User: The target is a VOC domain-containing protein.

Target sequence: MSTTRSIESVQLSFLSHRQDAVREFYRRVIGLQEIPGAGGERLRFALGEATLSLSPVEEVSRGVRPEYLAIKASAYDDILARLRLAGHHPVCSLPDSLPRVMYVKDPSGNQLAILD

Starting minibinder: MLSEKEIEALKLVARVMTLAQYPEEVYSLDNIEAKETKEQGNQVEFEVYTKGDKSPRLYRVILVDLDL

Backbone model:
């Protein structure tokens, strides 16, 4: 109830039949803290002071996804290693880029960037 | 606040996403330019132009700084 207005909430969708894969992607591979939800089959994760909320859908739109989430993370190398171990293939900037950045999709096709 | 280097990294991502989403229309990252049009807090908007397109694609980025 009492919240600051500067906190951003990020809303994404996920394919309902991929819920377990999406949960584990954000929880274990990216490393976000899951927030226990009281409503529906939503997935919620702490995103610093903001919240990442993902809602189930039966189909993901084929249209352009004009919004993406970017995470600046000091654990960049650990996240990259976990992504690769989990079978993901992020597109990475050159090793000497400052900052380094990678682009990856979650199991439902949501677009994610991670910056060093 | 976002640094100039962070903005350039986010532009690169938007260009890569455009290349990946429209492979039949865009052949090379060199043909894709991103221009920052708005920065408000931790959100940035880019206009992404591809050679031969009539209008830009709009991208909105929400950047979150985490201790992960």
């Amino acid at each position: 109830m009492s919240t600051t207005r500067s906190i951003e909430s990020v809303q994404l969708s996920f394919l309902s039949h991929r819920q377990d894969a999406v949960r584990e992607f954000y929880r274990r591979v990216i490393g976000l803290q899951e927030i226990p939800g009281a409503g529906g089959e939503r997935l919620r994760f702490a995103l610093g002071e903001a919240t990442l909320s993902l809602s189930p859908v039966e189909e993901v739109s084929r249209g352009v996804r004009p919004e993406y989430l970017a995470i600046k993370a000091s654990a960049y190398d650990d996240i990259l290693a976990r992504l690769r171990l989990a079978g993901h293939h992020p597109v990475c900037s050159l090793p000497d880029s400052l900052p380094r950045v990678m682009y990856v999709k979650d199991p439902s096709g949501n677009q994610l960037a991670i910056l060093d | 606040m976002l640094s100039e280097k962070e903005i350039e990294a986010l532009k690169l991502v938007a260009r890569v996403m455009t290349l990946a989403q429209y492979p039949e229309e865009v052949y090379s990252l060199d043909n894709i330019e991103a221009k920052e049009t708005k920065e408000q807090g931790n959100q940035v908007e880019f206009e992404v132009y591809t050679k031969g397109d009539k209008s830009p694609r709009l991208y909105r980025v929400i950047l979150v700084d985490l201790d992960l």

Expert: The structures and binding changes discussed here are all computed predictions, not measurements.

User: Binder R60 forms a salt bridge with target E67 and backbone hydrogen bonds with P66 and Y68. Binder loop residue L66 touches target L47 and I71. Is binding lost with R60M plus L66Y?

Expert: Yes, predicted binding declines. Y66 adds target L32 and G48, but M60 keeps only the Y68 bond, and the binder shifts. Losing the charge pair may hurt, though the two effects can't be separated. The starting design remains the baseline, the best so far, on which each variant is built.

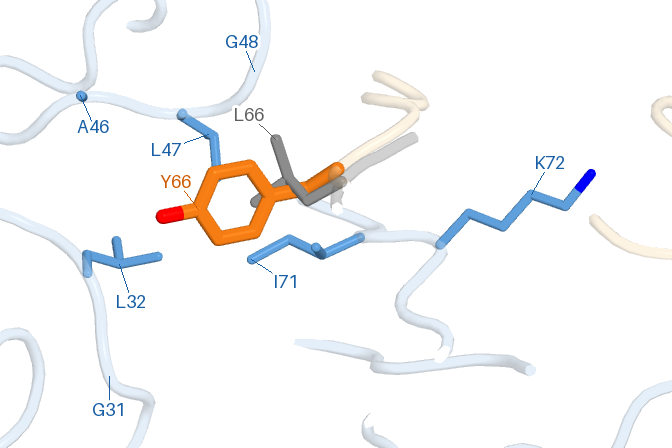
L66Y near target L32, L47 and I71, with the old side chain gray, the new one orange and target residues blue. In every panel, a dashed line is a polar contact in that particular model; a bond that most other predictions lack is treated as absent in the text.

User: V64, in the binder's third strand, touches target L47 and pairs with the backbone of A70 and K72. How does V64I change affinity?

Expert: It probably raises it, so V64I enters the baseline. I64 keeps those contacts, and binder I62 now reaches target I7. Isoleucine retains the branching that suits a strand, and its extra carbon may fill this hydrophobic site better.

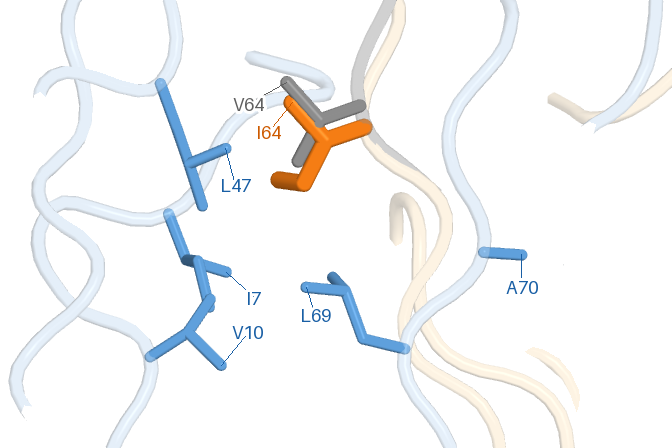
V64I beside target V10, L47 and L69.

User: Y59, on the same strand, rests against target P66. Does the Y59L variant lose affinity?

Expert: Yes, a loss is predicted. L59 touches target Y68 instead, while binder L10 and V13 lose their contacts with that residue. The tyrosine ring may help seat strand and helix together.

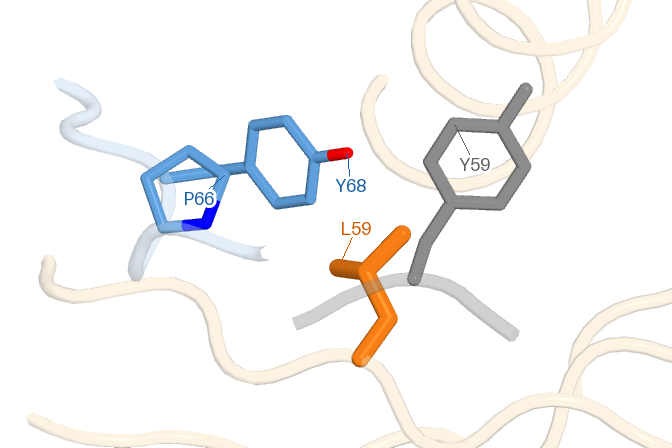
Y59L with target P66 and Y68.

User: L10, in the binder's first helix, touches target Y68 and L115 and makes a backbone hydrogen bond to Y68. How does L10F fare against the baseline?

Expert: It fares far worse in the prediction. F10 keeps the hydrogen bond and L115, but lies against target A70 instead of Y68. A rigid ring probably fits this space poorly.

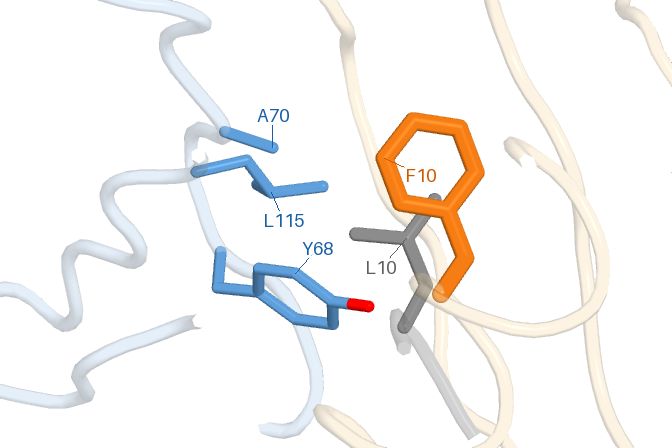
L10F among target Y68, A70 and L115.

User: Binder strand residue I62 touches target I7 and pairs with the backbone of Y68 and A70. Should I62A go into affinity maturation?

Expert: No, it is predicted to undermine binding. The backbone bonds survive, but the I7 contact disappears and the helix contacts rearrange. Alanine is probably too small to cover this nonpolar patch.

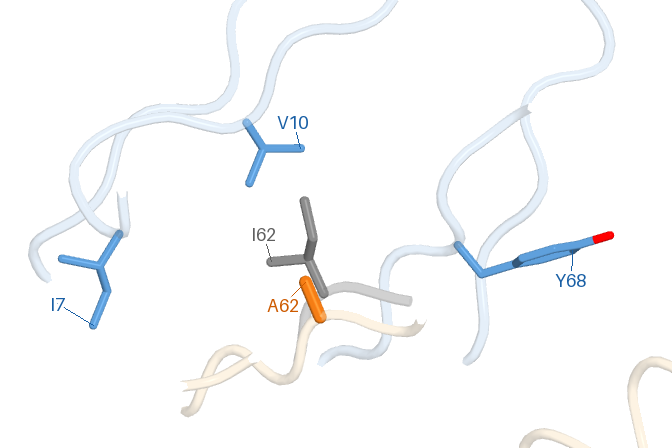
I62A near target I7, V10 and Y68.

User: Its neighbor V61 leans on target Y68. Would one anticipate weaker binding with V61I?

Expert: No, comparable binding is expected, and the baseline keeps valine. I61 only grazes target Y68 and A70. Contacts gained and lost elsewhere may cancel out.

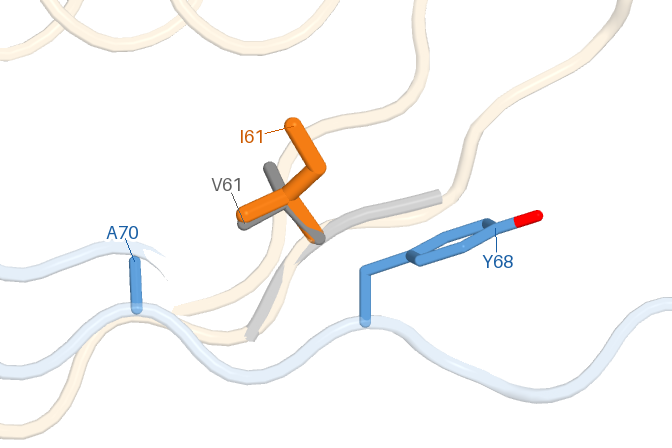
V61I beside target Y68 and A70.

User: Back at binder L10, which sits against target Y68 and L115, is binding lost with L10H?

Expert: Yes, predicted binding falls sharply. The binder can't be placed reliably, so there are no new contacts to interpret. Together with L10F, this suggests that the site prefers a flexible aliphatic side chain to a ring, polar or not.

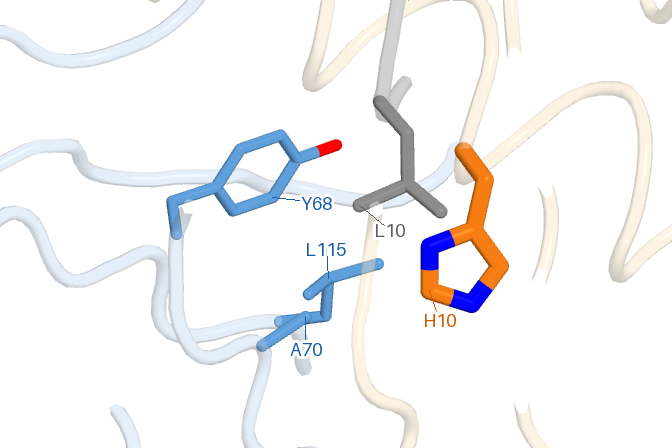
L10H with target Y68, A70 and L115.

User: Binder E6, on the helix, and D65, on the strand, both form salt bridges with target K72. How does E6L plus D65N change affinity?

Expert: It lowers the predicted affinity. L6 just brushes target L115, and N65 touches K72 without a charge pair. Removing both of the lysine's acidic partners is a plausible cause, though neither mutation is tested alone.

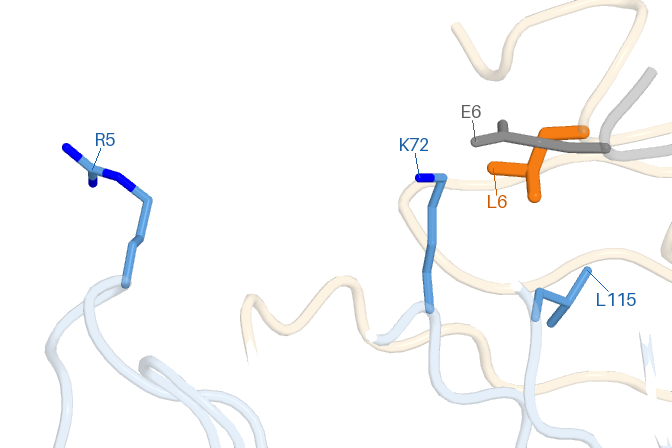
E6L near target R5, K72 and L115.

User: Does I62Y, replacing the binder isoleucine that touches target I7, lose affinity?

Expert: Yes, modelled affinity drops. Y62 keeps the backbone pairing but trades target I7 for V10. Since alanine also does worse, isoleucine's intermediate size and branched shape may be what matters.

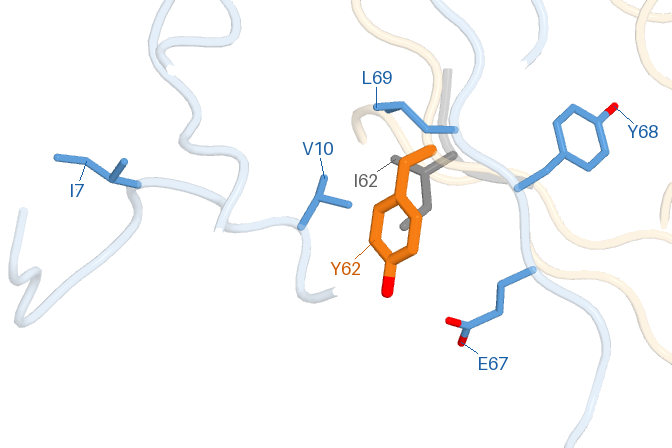
I62Y near target I7, V10 and Y68.

User: Binder helix residue A9 touches target P99 and V101, and I62 still meets target I7. How does A9S plus I62F compare with the baseline?

Expert: It is predicted to fare far worse. S9 retains only P99, and F62 only its backbone bonds. A hydroxyl on a nonpolar surface and a bulky ring on the strand could both contribute.

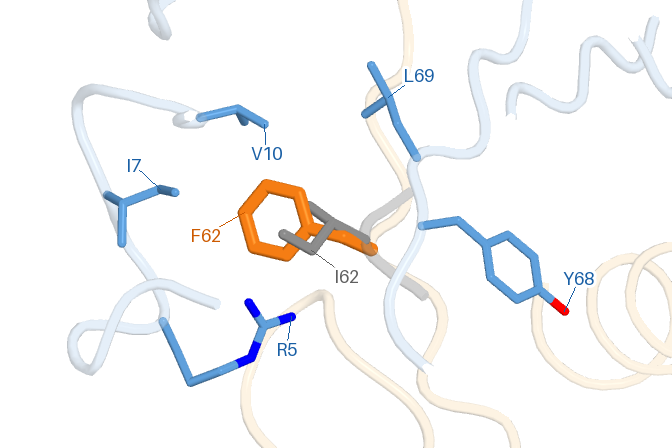
I62F near target I7, V10 and Y68.

User: The binder's terminal L68 touches target A73 and hydrogen-bonds through its backbone to S74 and A75. Should L68A be carried forward?

Expert: Yes, it boosts predicted binding and joins the baseline. A68 has no stable contact, while binder L12, V13 and V16 gain target V101, L115 and S93, respectively. Other contacts go, including binder E6's salt bridge. Releasing the tail may let the helix resettle, but the contacts don't clearly explain the gain.

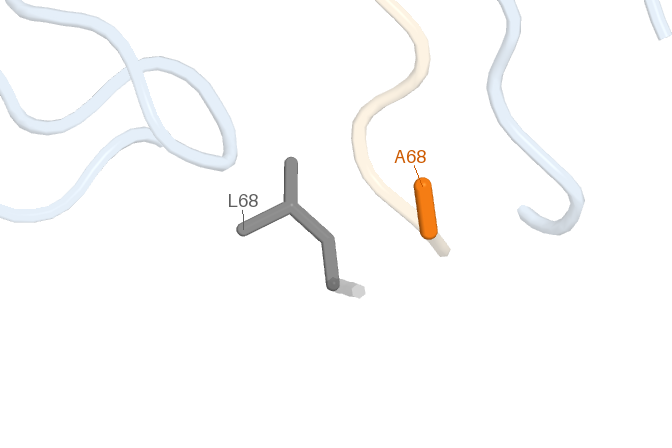
L68A, with the old binder laid onto the new pose and no target residue close enough to draw.

User: E45, in the binder's second strand, forms a salt bridge with target R65, and binder V61 now only skims target Y68 and A70. Would one anticipate weaker binding with E45D plus V61I?

Expert: No, better binding is expected, and both enter the baseline. D45 loses the bridge, I61 still makes only glancing contact, and binder I64 gains target L69. The strand may sit more snugly, but the cause is unclear. V61I alone is neutral on an earlier baseline, which doesn't settle the credit here.

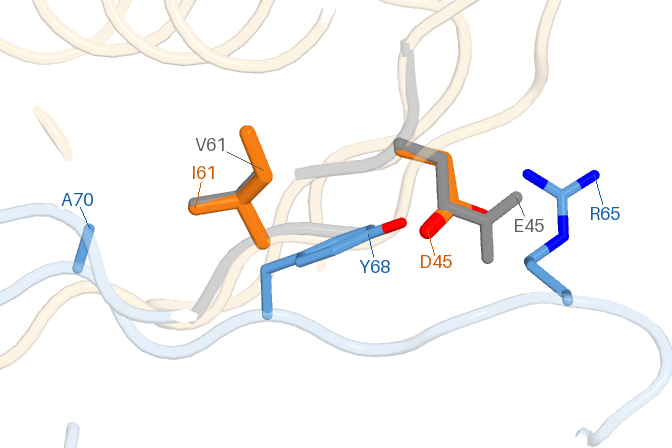
V61I and E45D with target R65, Y68 and A70.

User: Binder I64 now nestles among target V10, L47 and L69. Is binding lost with I64N?

Expert: Yes, computed binding declines steeply. N64 keeps its backbone bonds and L47 but loses V10 and L69. A polar amide is probably costly to bury in this hydrophobic cluster, consistent with isoleucine also beating the smaller valine.

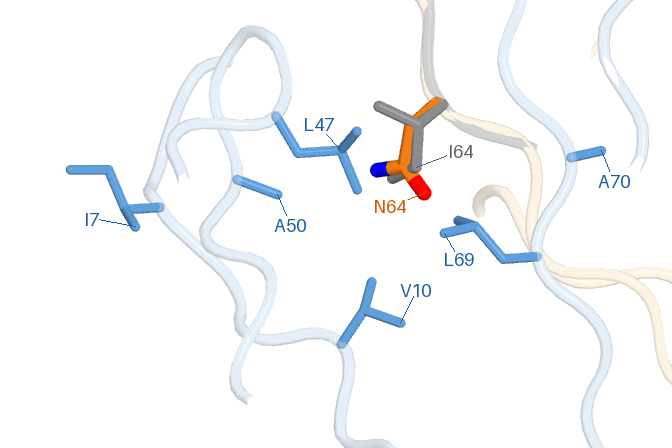
I64N among target V10, L47 and L69.

User: Binder A9 now touches only target P99. How does A9T change affinity?

Expert: It probably lowers it, going by the prediction. T9 adds target L115, but binder V13 loses that same contact. The branched, polar side chain may crowd this end of the helix, and threonine generally suits helices less well than alanine.

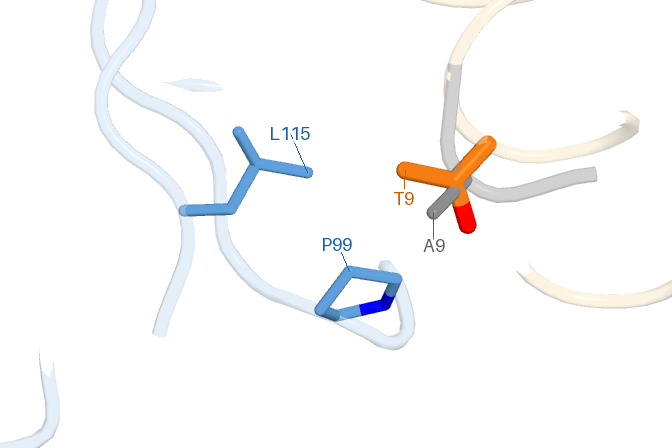
A9T beside target P99 and L115.

User: Farther along the helix, A20 lies against target V91 and Y103. Does the A20T variant lose affinity?

Expert: Yes, it is predicted to. T20 exchanges that packing for a hydrogen bond to target Q111, and binder L12 and V13 come away from target V101. One new polar bond apparently doesn't repay the disturbed hydrophobic fit.

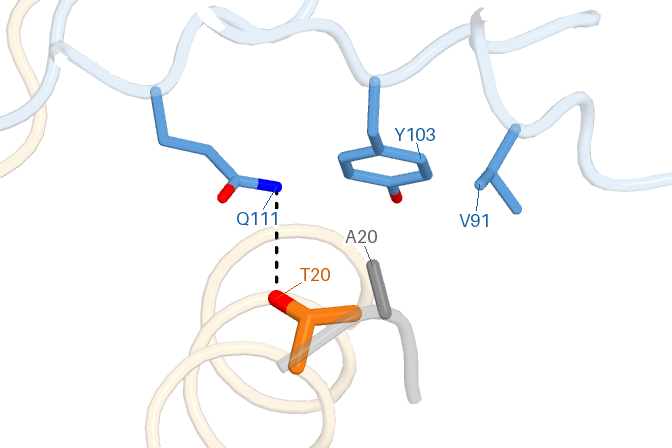
A20T with target V91, Y103 and Q111.

User: Binder helix residue M17 touches target Y68, Y103 and A113. How does M17F fare?

Expert: About equally in the prediction, so methionine stays. F17 keeps those partners and adds target Q111 and L112. This tyrosine-lined site seems to have room for a ring without rewarding the extra contact.

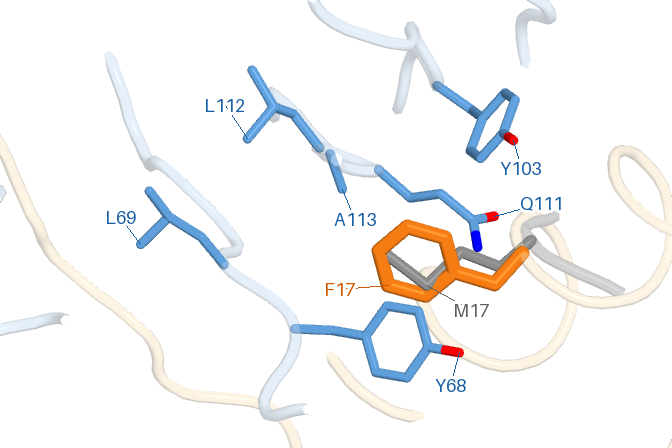
M17F among target Y68, Y103, Q111 and A113.

User: One helical turn back, V13 contacts target V101, A113 and L115. Should V13I go into affinity maturation?

Expert: No, it weakens modelled binding. I13 adds target Y103, but binder L12 and V16 lose target V101, and binder A20 loses target V91. The extra carbon may wedge its neighbors away from the surface.

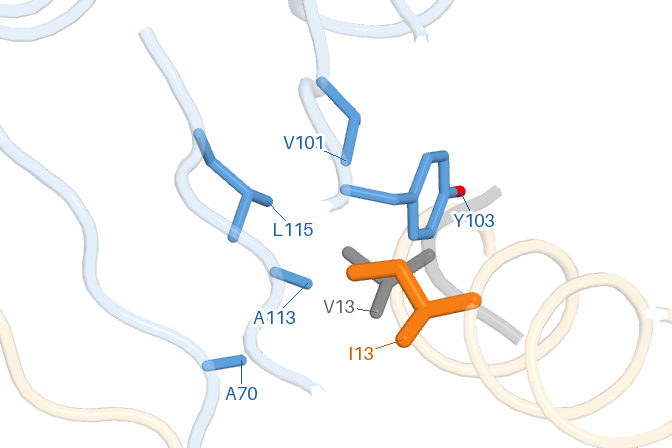
V13I among target V101, Y103, A113 and L115.

User: Binder helix residue Q21 hydrogen-bonds to target Q111. Would one anticipate weaker binding with Q21E?

Expert: No, similar binding is expected, and the baseline is unchanged. E21 instead touches and hydrogen-bonds to target Y103 and forms a salt bridge with K105. One set of polar contacts seems to substitute for another.

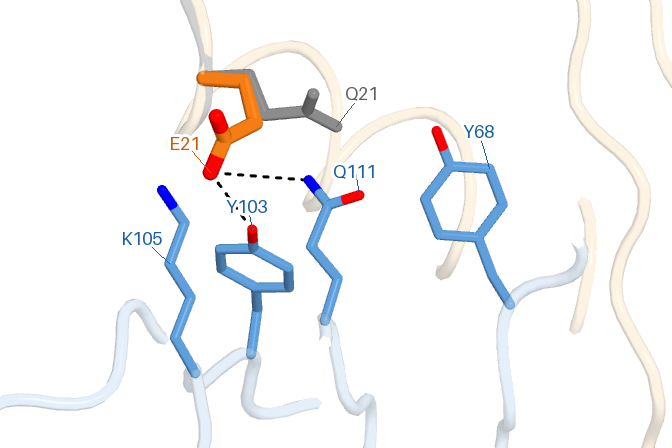
Q21E near target Y103, K105 and Q111.

User: Which design is best overall?

Expert: The one carrying E45D, V61I, V64I and L68A. It is predicted to bind far better than the start, with a confidently modelled interface.

Its sequence: MLSEKEIEALKLVARVMTLAQYPEEVYSLDNIEAKETKEQGNQVDFEVYTKGDKSPRLYRIILIDLDA

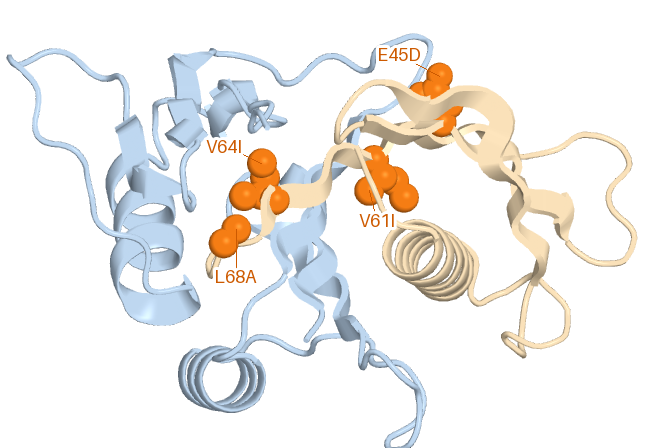
The final complex, with the target pale blue, the binder pale orange and side chains that differ from the start as orange spheres.

User: What does this target want from a binder?

Expert: The predictions favor a strand that pairs with the backbone of target Y68, A70 and K72, alongside a helix covering target P99, V101, Y103, A113 and L115.

On the binder strand, they favor isoleucine at 64, facing target V10, L47 and L69, and strongly disfavor asparagine there. They prefer tyrosine to leucine at binder position 59, and isoleucine to alanine or an aromatic at 62, while 61 accepts valine or isoleucine. Just beyond, binder L66 covers target L32, L47 and I71, and the terminal residue does better as alanine than leucine.

On the binder helix, they favor a close nonpolar fit: alanine at 9 and 20, leucine at 10 and valine at 13. Position 17 tolerates methionine or phenylalanine, and 21 glutamine or glutamate. The predictions argue against rings at 10, threonine at 9 or 20, extra bulk at 13 and, more tentatively, removing both acidic residues near target K72.